# Designing a minibinder against TsaE

How can a small helical protein grip a surface where charged and oily side chains lie side by side? Covering nonpolar groups is usually favorable, but taking water away from a charge has a cost that new interactions must repay. This site on the bacterial tRNA threonylcarbamoyladenosine biosynthesis protein TsaE poses that problem for a 68-residue minibinder.

Target sequence: MFKVSLSGADATRQFGYDLGSKLVPSDLVCLSGPLGAGKTTFAQGLAKALGIADPISSPTFVLMNEYEGKIPLLHLDAYRMEDFEWDELRDAGFEEFLGRTDAVRLIEWPEMVERYLPAPRFWVRLEIQDEERLASYEGE

Starting binder: QSREERRERLRRQLRALAPQFDADQYRRAYRNLTMFALVATKGQGISREEIREIIAEVMAELAARASQ

The two are predicted to dock like this:
Amino acid sequence: MFKVSLSGADATRQFGYDLGSKLVPSDLVCLSGPLGAGKTTFAQGLAKALGIADPISSPTFVLMNEYEGKIPLLHLDAYRMEDFEWDELRDAGFEEFLGRTDAVRLIEWPEMVERYLPAPRFWVRLEIQDEERLASYEGE
Amino acid sequence: QSREERRERLRRQLRALAPQFDADQYRRAYRNLTMFALVATKGQGISREEIREIIAEVMAELAARASQ
């Protein structure tokens, strides 16, 4: 487990960029943390490292966003998927998300579907403590 | 709320989302509309076949606008 103090949006974006620079196609990144903890800012930095020029936004209502770059990014938010069984997730396209070996896959709220996820390359957890943001992560 | 009202609400919601997707990227549009529909209708008694029919209708409308 590694821990990093993030002193603002630029630090969070740089952290995302640094981890993103290590990623290869098929890598899965899990991103946990409460609303407002900087998940979208982290995703922006990660996407920049993949050569994505398009702006990154949070998926809305369980939508999966795809971005083109040097390495494509699939960005999924599982917040509303907690009560779904595998058959329901498969019908909603989650099997496609898991099967895309040509892309880096980023999933927010991975806890909601954790039992169906393979081991990720990184599991990043963002936290808010008082006026600061903290990140911890596992993986190499 | 009647079954017909629930179906019409889903149809309106999908029509509002569909313009976000490029009609030339049919697979992506279909997947995202399906994800939304399954989440939005969970527990409401709307079948997968009904959802598929409504999505096909919305996708046809999207394709028609793109060809104008």
């Amino acid at each position: 487990m590694f821990k990093v103090s993030l002193s603002g949006a630029d630090a969070t974006r740089q952290f995302g960029y640094d981890l993103g620079s290590k990623l290869v196609p098929s890598d899965l990144v899990c991103l946990s943390g409460p609303l407002g903890a900087g998940k979208t800012t982290f995703a922006q930095g990660l996407a920049k490292a993949l050569g994505i020029a398009d702006p990154i936004s949070s998926p809305t209502f369980v939508l999966m966003n795809e971005y083109e770059g040097k390495i494509p990014l699939l960005h999924l938010d599982a917040y509303r998927m907690e009560d779904f069984e595998w058959d329901e997730l498969r019908d909603a396209g989650f099997e496609e998300f898991l099967g895309r070996t040509d892309a880096v896959r980023l999933i927010e709220w991975p806890e909601m579907v954790e039992r169906y996820l393979p081991a990720p390359r990184f599991w990043v957890r963002l936290e808010i403590q008082d006026e600061e943001r903290l990140a911890s992560y596992e993986g190499e | 709320q009647s079954r017909e009202e629930r179906r019409e609400r889903l149809r309106r919601q999908l029509r509002a989302l569909a313009p976000q997707f490029d009609a030339d990227q049919y697979r992506r549009a279909y997947r995202n509309l399906t994800m939304f529909a399954l989440v939005a209708t969970k527990g409401q008694g709307i079948s997968r076949e009904e959802i598929r029919e409504i999505i096909a209708e919305v996708m046809a409308e999207l394709a028609a606008r793109a060809s104008q």

All structures here, and all verdicts on whether binding rises, falls or holds, are computed rather than measured. Each mutant is made from, and compared with, the parent, meaning the best design so far. Mutations are always in the binder.

## R31K

Problem: What happens when lysine replaces arginine at position 31, in the binder's second helix?

Solution: Predicted affinity decreases, so the parent stays. R31 rests against target M64 and forms salt bridges with E66 and E96, whereas the mutant cannot be placed reliably. Lysine keeps the charge, which suggests that charge alone cannot replace arginine's reach and broad, flat tip.

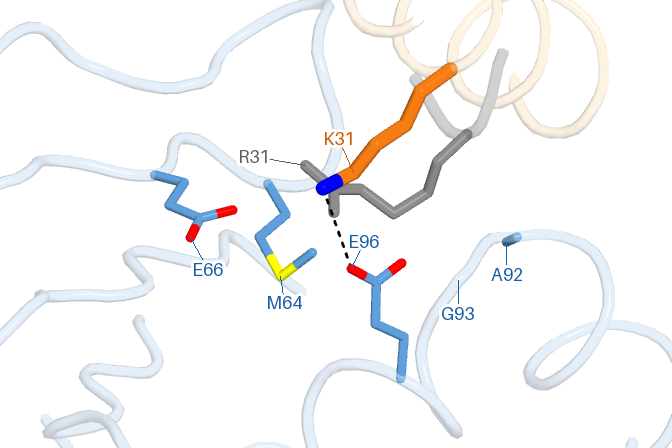
R31K near target M64, E66 and E96, with the old side chain in gray, the new one in orange and target residues in blue. Here and below, any dashes link polar atoms that lie close in one sampled model; the text goes by what most predictions agree on, which may be fewer bonds.

## R48L

Problem: How does leucine fare in place of R48, in the third helix?

Solution: The modelled interface improves, and this mutant becomes the parent. L48 still touches target D91 but gives up the salt bridge to it. The binder shifts, bringing its F21, N32 and M35 against target V62, M64 and F94, respectively, while its R27 and R28 lose salt bridges. The benefit may come from this repositioning more than from leucine itself.

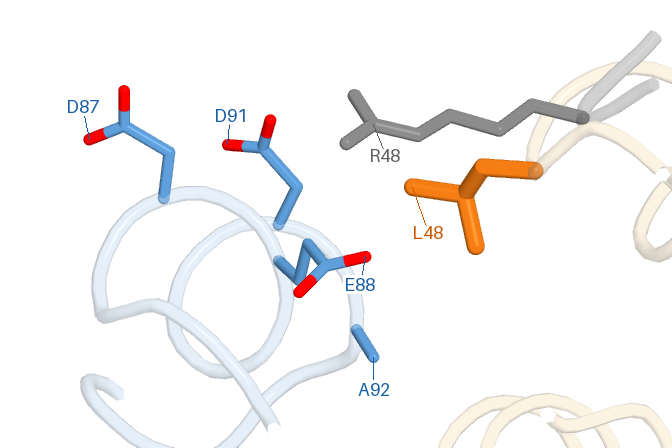
R48L beside target D87, E88, D91 and A92.

## K42R

Problem: Does exchanging lysine for arginine matter at position 42, in the loop after the second helix?

Solution: Predicted affinity is essentially unchanged, and K42 stays. Lysine lies against target D83 and F84, pairing with the charge of D83. Arginine keeps the F84 contact and hydrogen-bonds to the target backbone at R80 and E82, apparently an even trade.

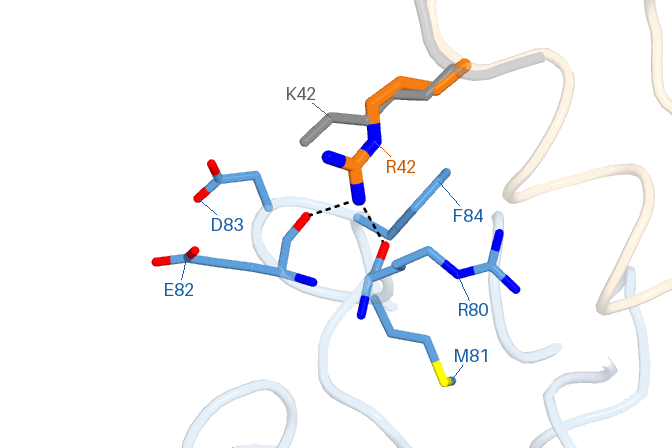
K42R with the target stretch from R80 to F84.

## L38E

Problem: What follows from putting glutamate in place of L38, in the second helix?

Solution: The modelled interface deteriorates sharply, and the mutation is dropped. L38 nestles among target F84, E88, L89 and A92; with glutamate, no dependable binding arrangement emerges. A negative charge would probably be costly in this partly oily spot, especially next to E88.

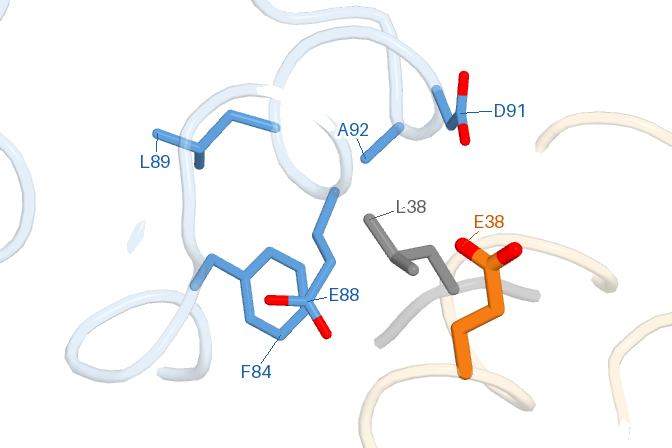
L38E among target F84, E88, L89 and A92.

## F36Y

Problem: Tyrosine adds a hydroxyl to F36, in the second helix. What is the effect?

Solution: The modelled interface holds steady, and the parent is retained. Either ring leans on target V62. Elsewhere, binder R31 gains contact with target E96, and binder F21 leaves V62. The hydroxyl seems to be tolerated without finding a useful partner.

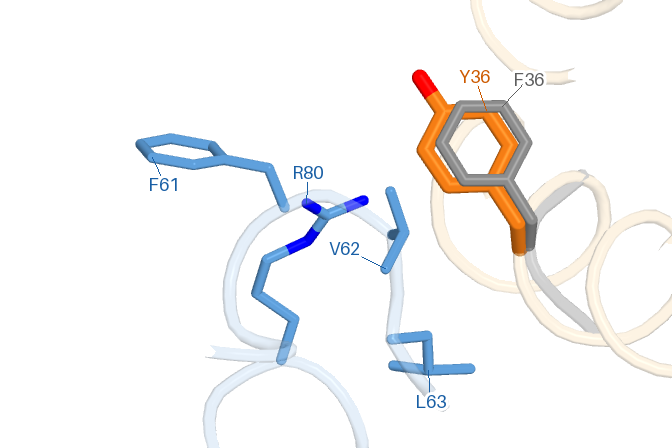
F36Y near target F61, V62 and L63.

## R28Y

Problem: How does the binder respond to tyrosine in place of R28, in the second helix?

Solution: Predicted affinity decreases greatly, so R28 remains. Arginine lies along target E66 and hydrogen-bonds to its backbone, while the mutant has no convincing placement. A rigid ring may be unable to follow a polar edge that a flexible, positive side chain can reach.

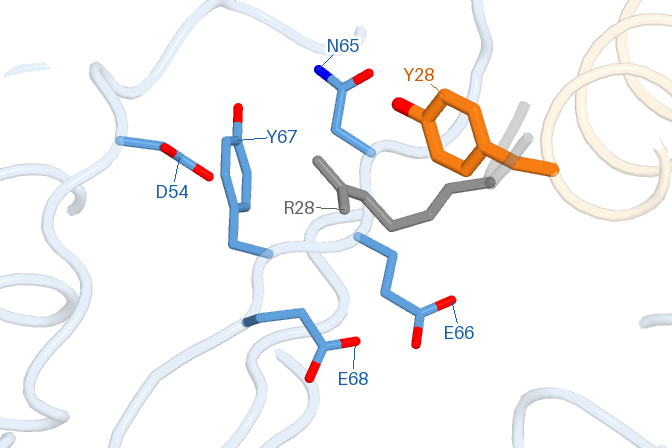
R28Y, with the mutant overlaid on the parent's pose, near target N65, E66 and E68.

## L48Y

Problem: What does tyrosine do in place of the third helix's L48?

Solution: The modelled interface deteriorates, and leucine is kept. L48 touches target D91, while tyrosine also reaches D87 and E88 and hydrogen-bonds to D91. The binder shifts, however, and among other rearrangements its F21 and N32 lose their packing against target V62 and M64. Those losses may outweigh the local gains.

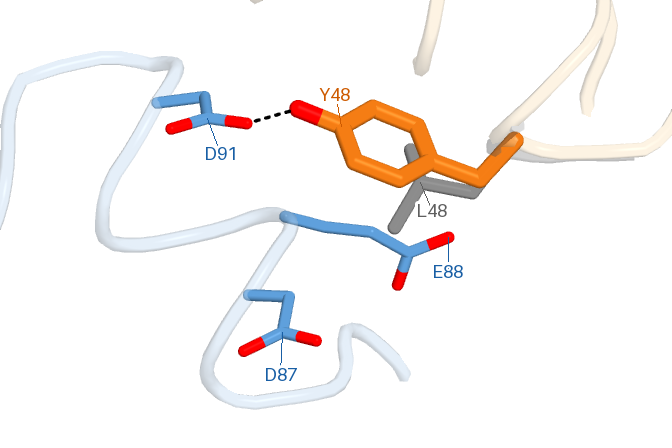
L48Y, with the parent overlaid on the new pose, beside target D87, E88 and D91.

## R27F

Problem: What happens if R27, in the second helix, becomes phenylalanine?

Solution: Predicted affinity increases, and R27F is carried forward. In the parent, R27 has no lasting contact with the target, whereas the ring settles against target E96. Binder R28 also regains salt bridges to target E66 and E68, though it nears the positive R100. The ring plausibly helps by turning an idle position into a packing surface, since even glutamate has a nonpolar stem.

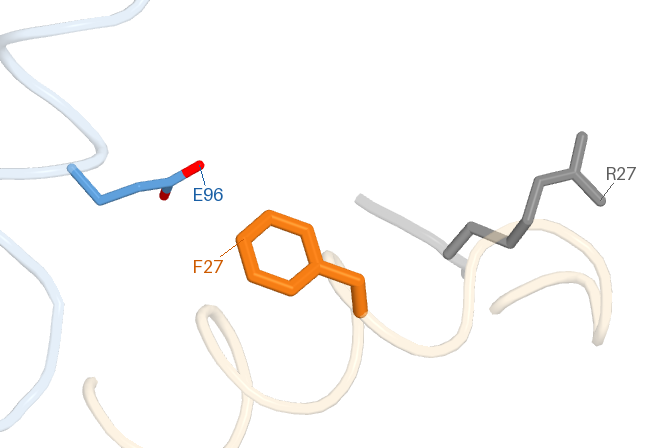
R27F, with the parent superimposed on the new pose, next to target E96.

## F36I and R52Y

Problem: How do isoleucine at 36, in the second helix, and tyrosine at 52, in the third, fare together?

Solution: The modelled interface deteriorates severely, and neither is kept. In the parent, F36 touches target V62 and R52 hydrogen-bonds to the backbone of target D91. The mutant's position on the target is uncertain. Losing the flat ring, the long hydrogen-bond donor or both could be responsible.

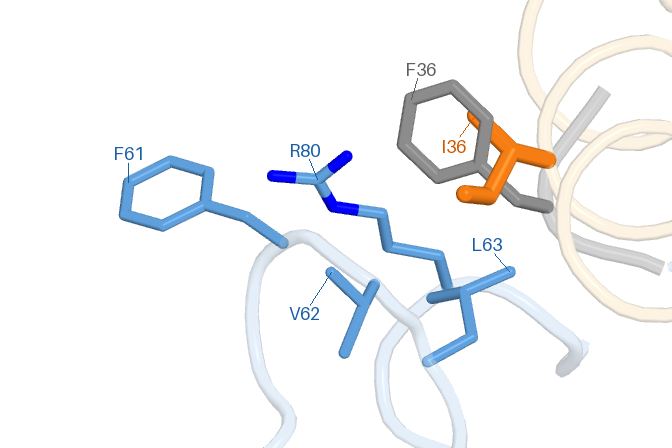
F36I near target F61, V62, L63 and R80.

## R31F

Problem: What comes of replacing the second helix's R31 with phenylalanine?

Solution: The modelled interface improves, making this the new parent. R31 forms salt bridges with target E66 and E96 but sits near the like charge of R100. In a shifted pose, F31 fits against target M64, L76, G93 and F94, and binder F27 gains M64 and G93. Covering this hydrophobic patch appears to be worth more than the salt bridges lost at binder positions 31 and 28.

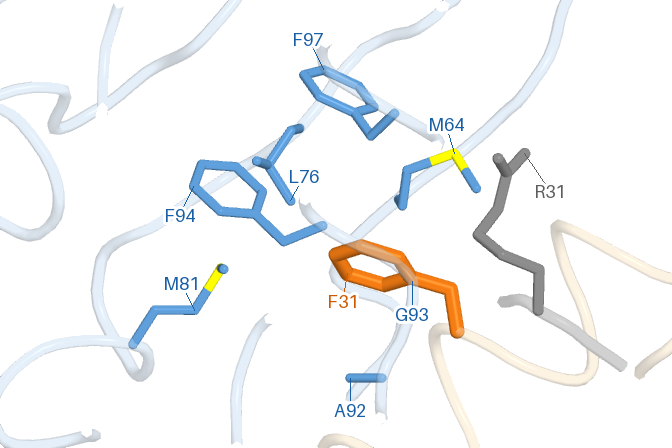
R31F among target M64, L76, G93 and F94.

## F31Q

Problem: How does glutamine compare with phenylalanine at the same position?

Solution: Predicted affinity decreases steeply, so F31 stays. The ring that covers target M64, L76, G93 and F94 is gone, and no trustworthy pose is found. Glutamine presumably offers neither phenylalanine's nonpolar face nor the salt bridges available to arginine.

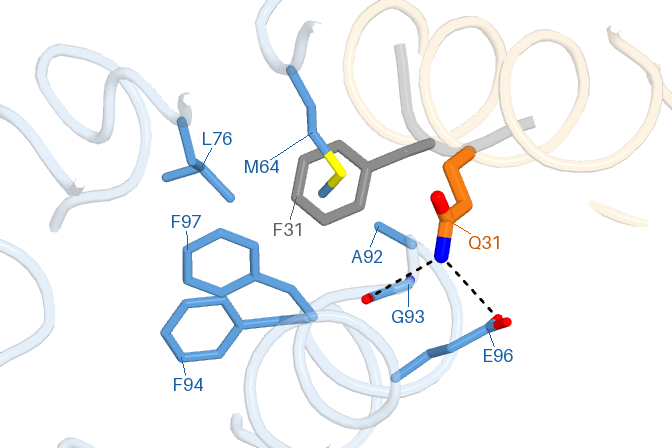
F31Q with target M64, L76, F94 and F97.

## K42Y

Problem: What changes when the loop residue K42 becomes tyrosine?

Solution: Predicted affinity stays about level, and the parent stands. Here lysine hydrogen-bonds to the backbone of target D83 and touches F84; tyrosine rests against both residues. A positive charge therefore seems optional at this position.

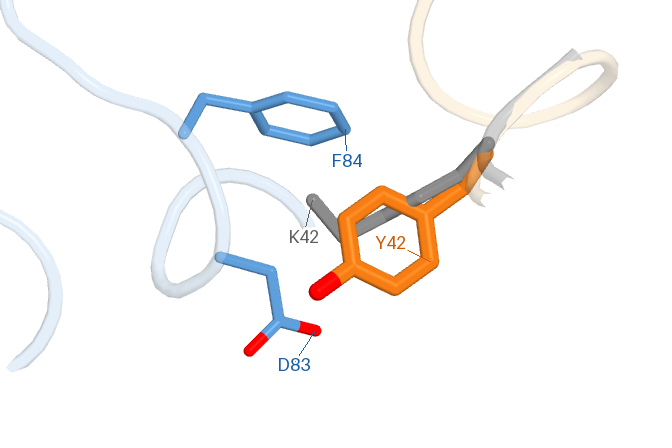
K42Y beside target D83 and F84.

## R28K

Problem: What is the result of lysine in place of the second helix's R28?

Solution: The modelled interface is about as good as before, and R28 is retained. Both side chains hydrogen-bond to target N65. Unlike the tyrosine tried in an earlier parent, lysine is flexible and positive, which may explain why it can stand in.

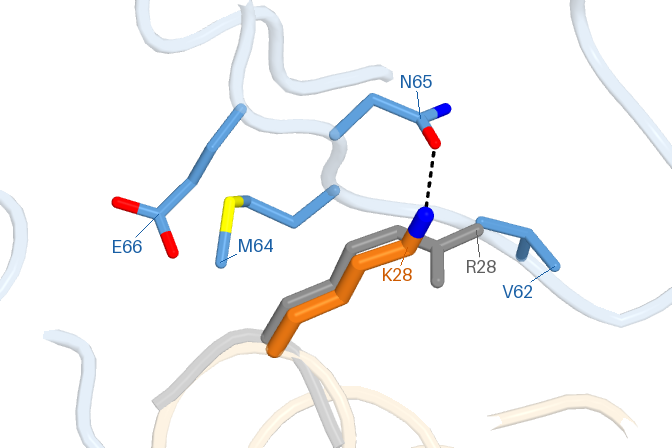
R28K near target M64, N65 and E66.

## F31Y and L38I

Problem: What happens in the second helix when F31 becomes tyrosine and L38 becomes isoleucine?

Solution: Predicted affinity decreases markedly, and both mutations are discarded. Y31 keeps target M64 and G93 but trades L76 and F94 for D91, A92 and E96. Binder F27 loses its hold on target M64, G93 and E96, while I38 touches target F84 and E88 just as leucine does. The hydroxyl may resist burial in the hydrophobic patch, but its effect cannot be separated from that of L38I.

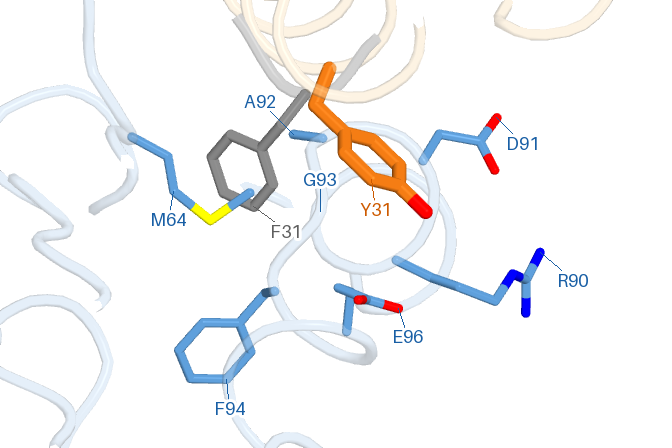
F31Y among target M64, D91, A92, G93 and F94.

## Y30H and L48R

Problem: How does the binder fare with histidine at 30, in the second helix, and arginine back at 48, in the third?

Solution: Predicted affinity increases, and both mutations pass into the parent. H30 keeps tyrosine's contact with target A92 but lacks its hydrogen bond to the D91 backbone. Where L48 simply touches target E88 and D91, R48 forms salt bridges with D87 and D91 and hydrogen-bonds to the D87 backbone, despite the nearby R90. Binder R52 also settles against D91.

Arginine looks well matched to this acidic helix, yet leucine was preferred in the starting design. Its value may depend on the pose and its neighbors, and neither mutation can take the credit alone.

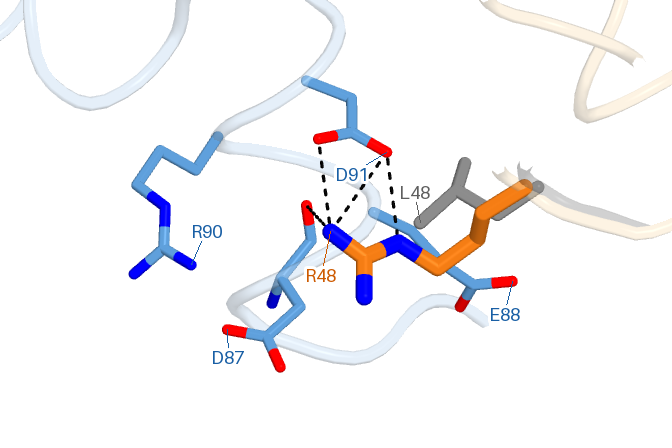
L48R beside target D87, E88, R90 and D91.

## V39E

Problem: What does glutamate do in place of V39, in the second helix?

Solution: The modelled interface is neither better nor worse overall, so valine stays. V39 touches target F84, whereas E39 forms a salt bridge with target R80. Binder L17 gains target F61, and binder M35 loses target M81. The new charge pair may just offset the lost packing and the cost of shedding water.

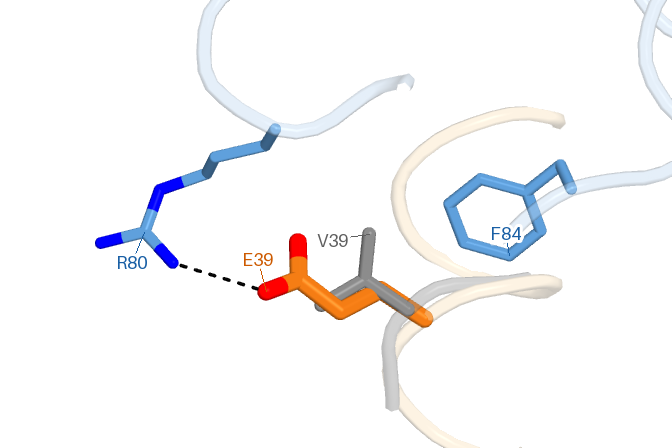
V39E with target R80 and F84.

## M35W

Problem: How does tryptophan compare with methionine at position 35, in the second helix?

Solution: The modelled interface deteriorates greatly, and M35 is kept. Both residues touch target L63, M81, F84, L89 and A92, so these contacts alone do not explain the result. Elsewhere, binder H30, F31 and R52 lose packing against target A92, F94 and D91, respectively. The bulky, rigid ring may prop the surfaces apart.

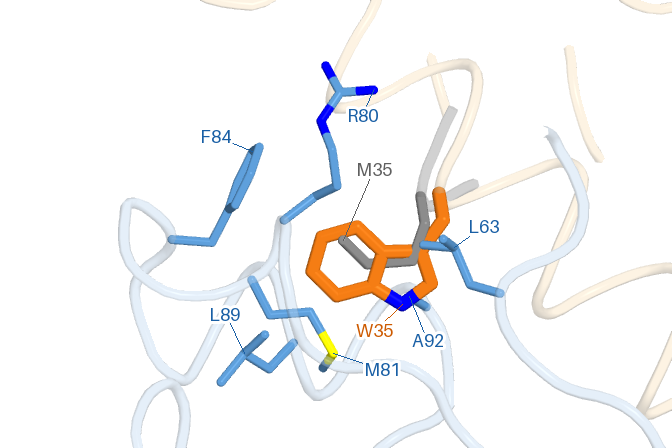
M35W among target L63, M81, F84, L89 and A92.

## F27Y and L38I

Problem: What results from pairing tyrosine at 27 with isoleucine at 38, both in the second helix?

Solution: Predicted affinity decreases sharply, leaving the parent in place. F27 lies against target M64, G93, E96 and F97; tyrosine keeps most of this packing and hydrogen-bonds to the backbone of G93 and F97. I38 retains target F84 and E88, but binder R48 and R52 lose some contact with the target's acidic helix. Both mutants containing L38I fare badly, which casts suspicion on isoleucine's branching near the backbone, although each also adds a hydroxyl to an interface ring.

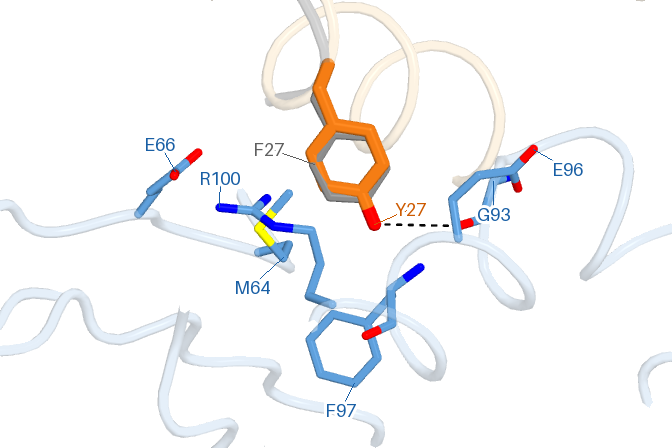
F27Y near target M64, G93, E96 and F97.

## R27F, Y30H and R31F together

The best design overall carries R27F, Y30H and R31F, with position 48 returned to its original arginine. Its predicted affinity is far higher than that of the starting binder, and its interface is modelled with confidence.

Final binder: QSREERRERLRRQLRALAPQFDADQYFRAHFNLTMFALVATKGQGISREEIREIIAEVMAELAARASQ

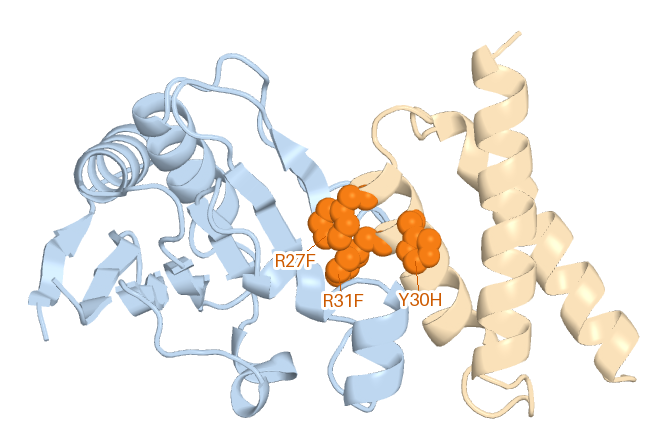
The final complex, with the target in pale blue, the binder in pale orange and the side chains from R27F, Y30H and R31F as orange spheres.

## What TsaE wants from a binder

The predictions favor a nonpolar core along the binder's second helix. Phenylalanine at 31 covers target M64, L76 and F94, and phenylalanine at 27 extends that cover to target E96 and F97. Flexible methionine at 35 fits among target L63, M81, F84 and L89, with leucine at 38 alongside on F84.

Around this core, they favor a flexible, positive hydrogen-bond donor at 28 and, in the final pose, arginines at 48 and 52 facing the acidic patch of target D87 and D91. There is more freedom at 36 (phenylalanine or tyrosine), 39 (valine or glutamate) and 42 (lysine, arginine or tyrosine).

The models argue against lysine or glutamine at 31, tryptophan at 35, glutamate at 38 and tyrosine at 28 or 48. Tyrosine at 27, 31 or 52 and isoleucine at 36 or 38 also deserve caution, though they appear only in paired mutations. An extra hydrogen bond or salt bridge does not by itself raise predicted affinity, so weigh each against the packing it may disturb.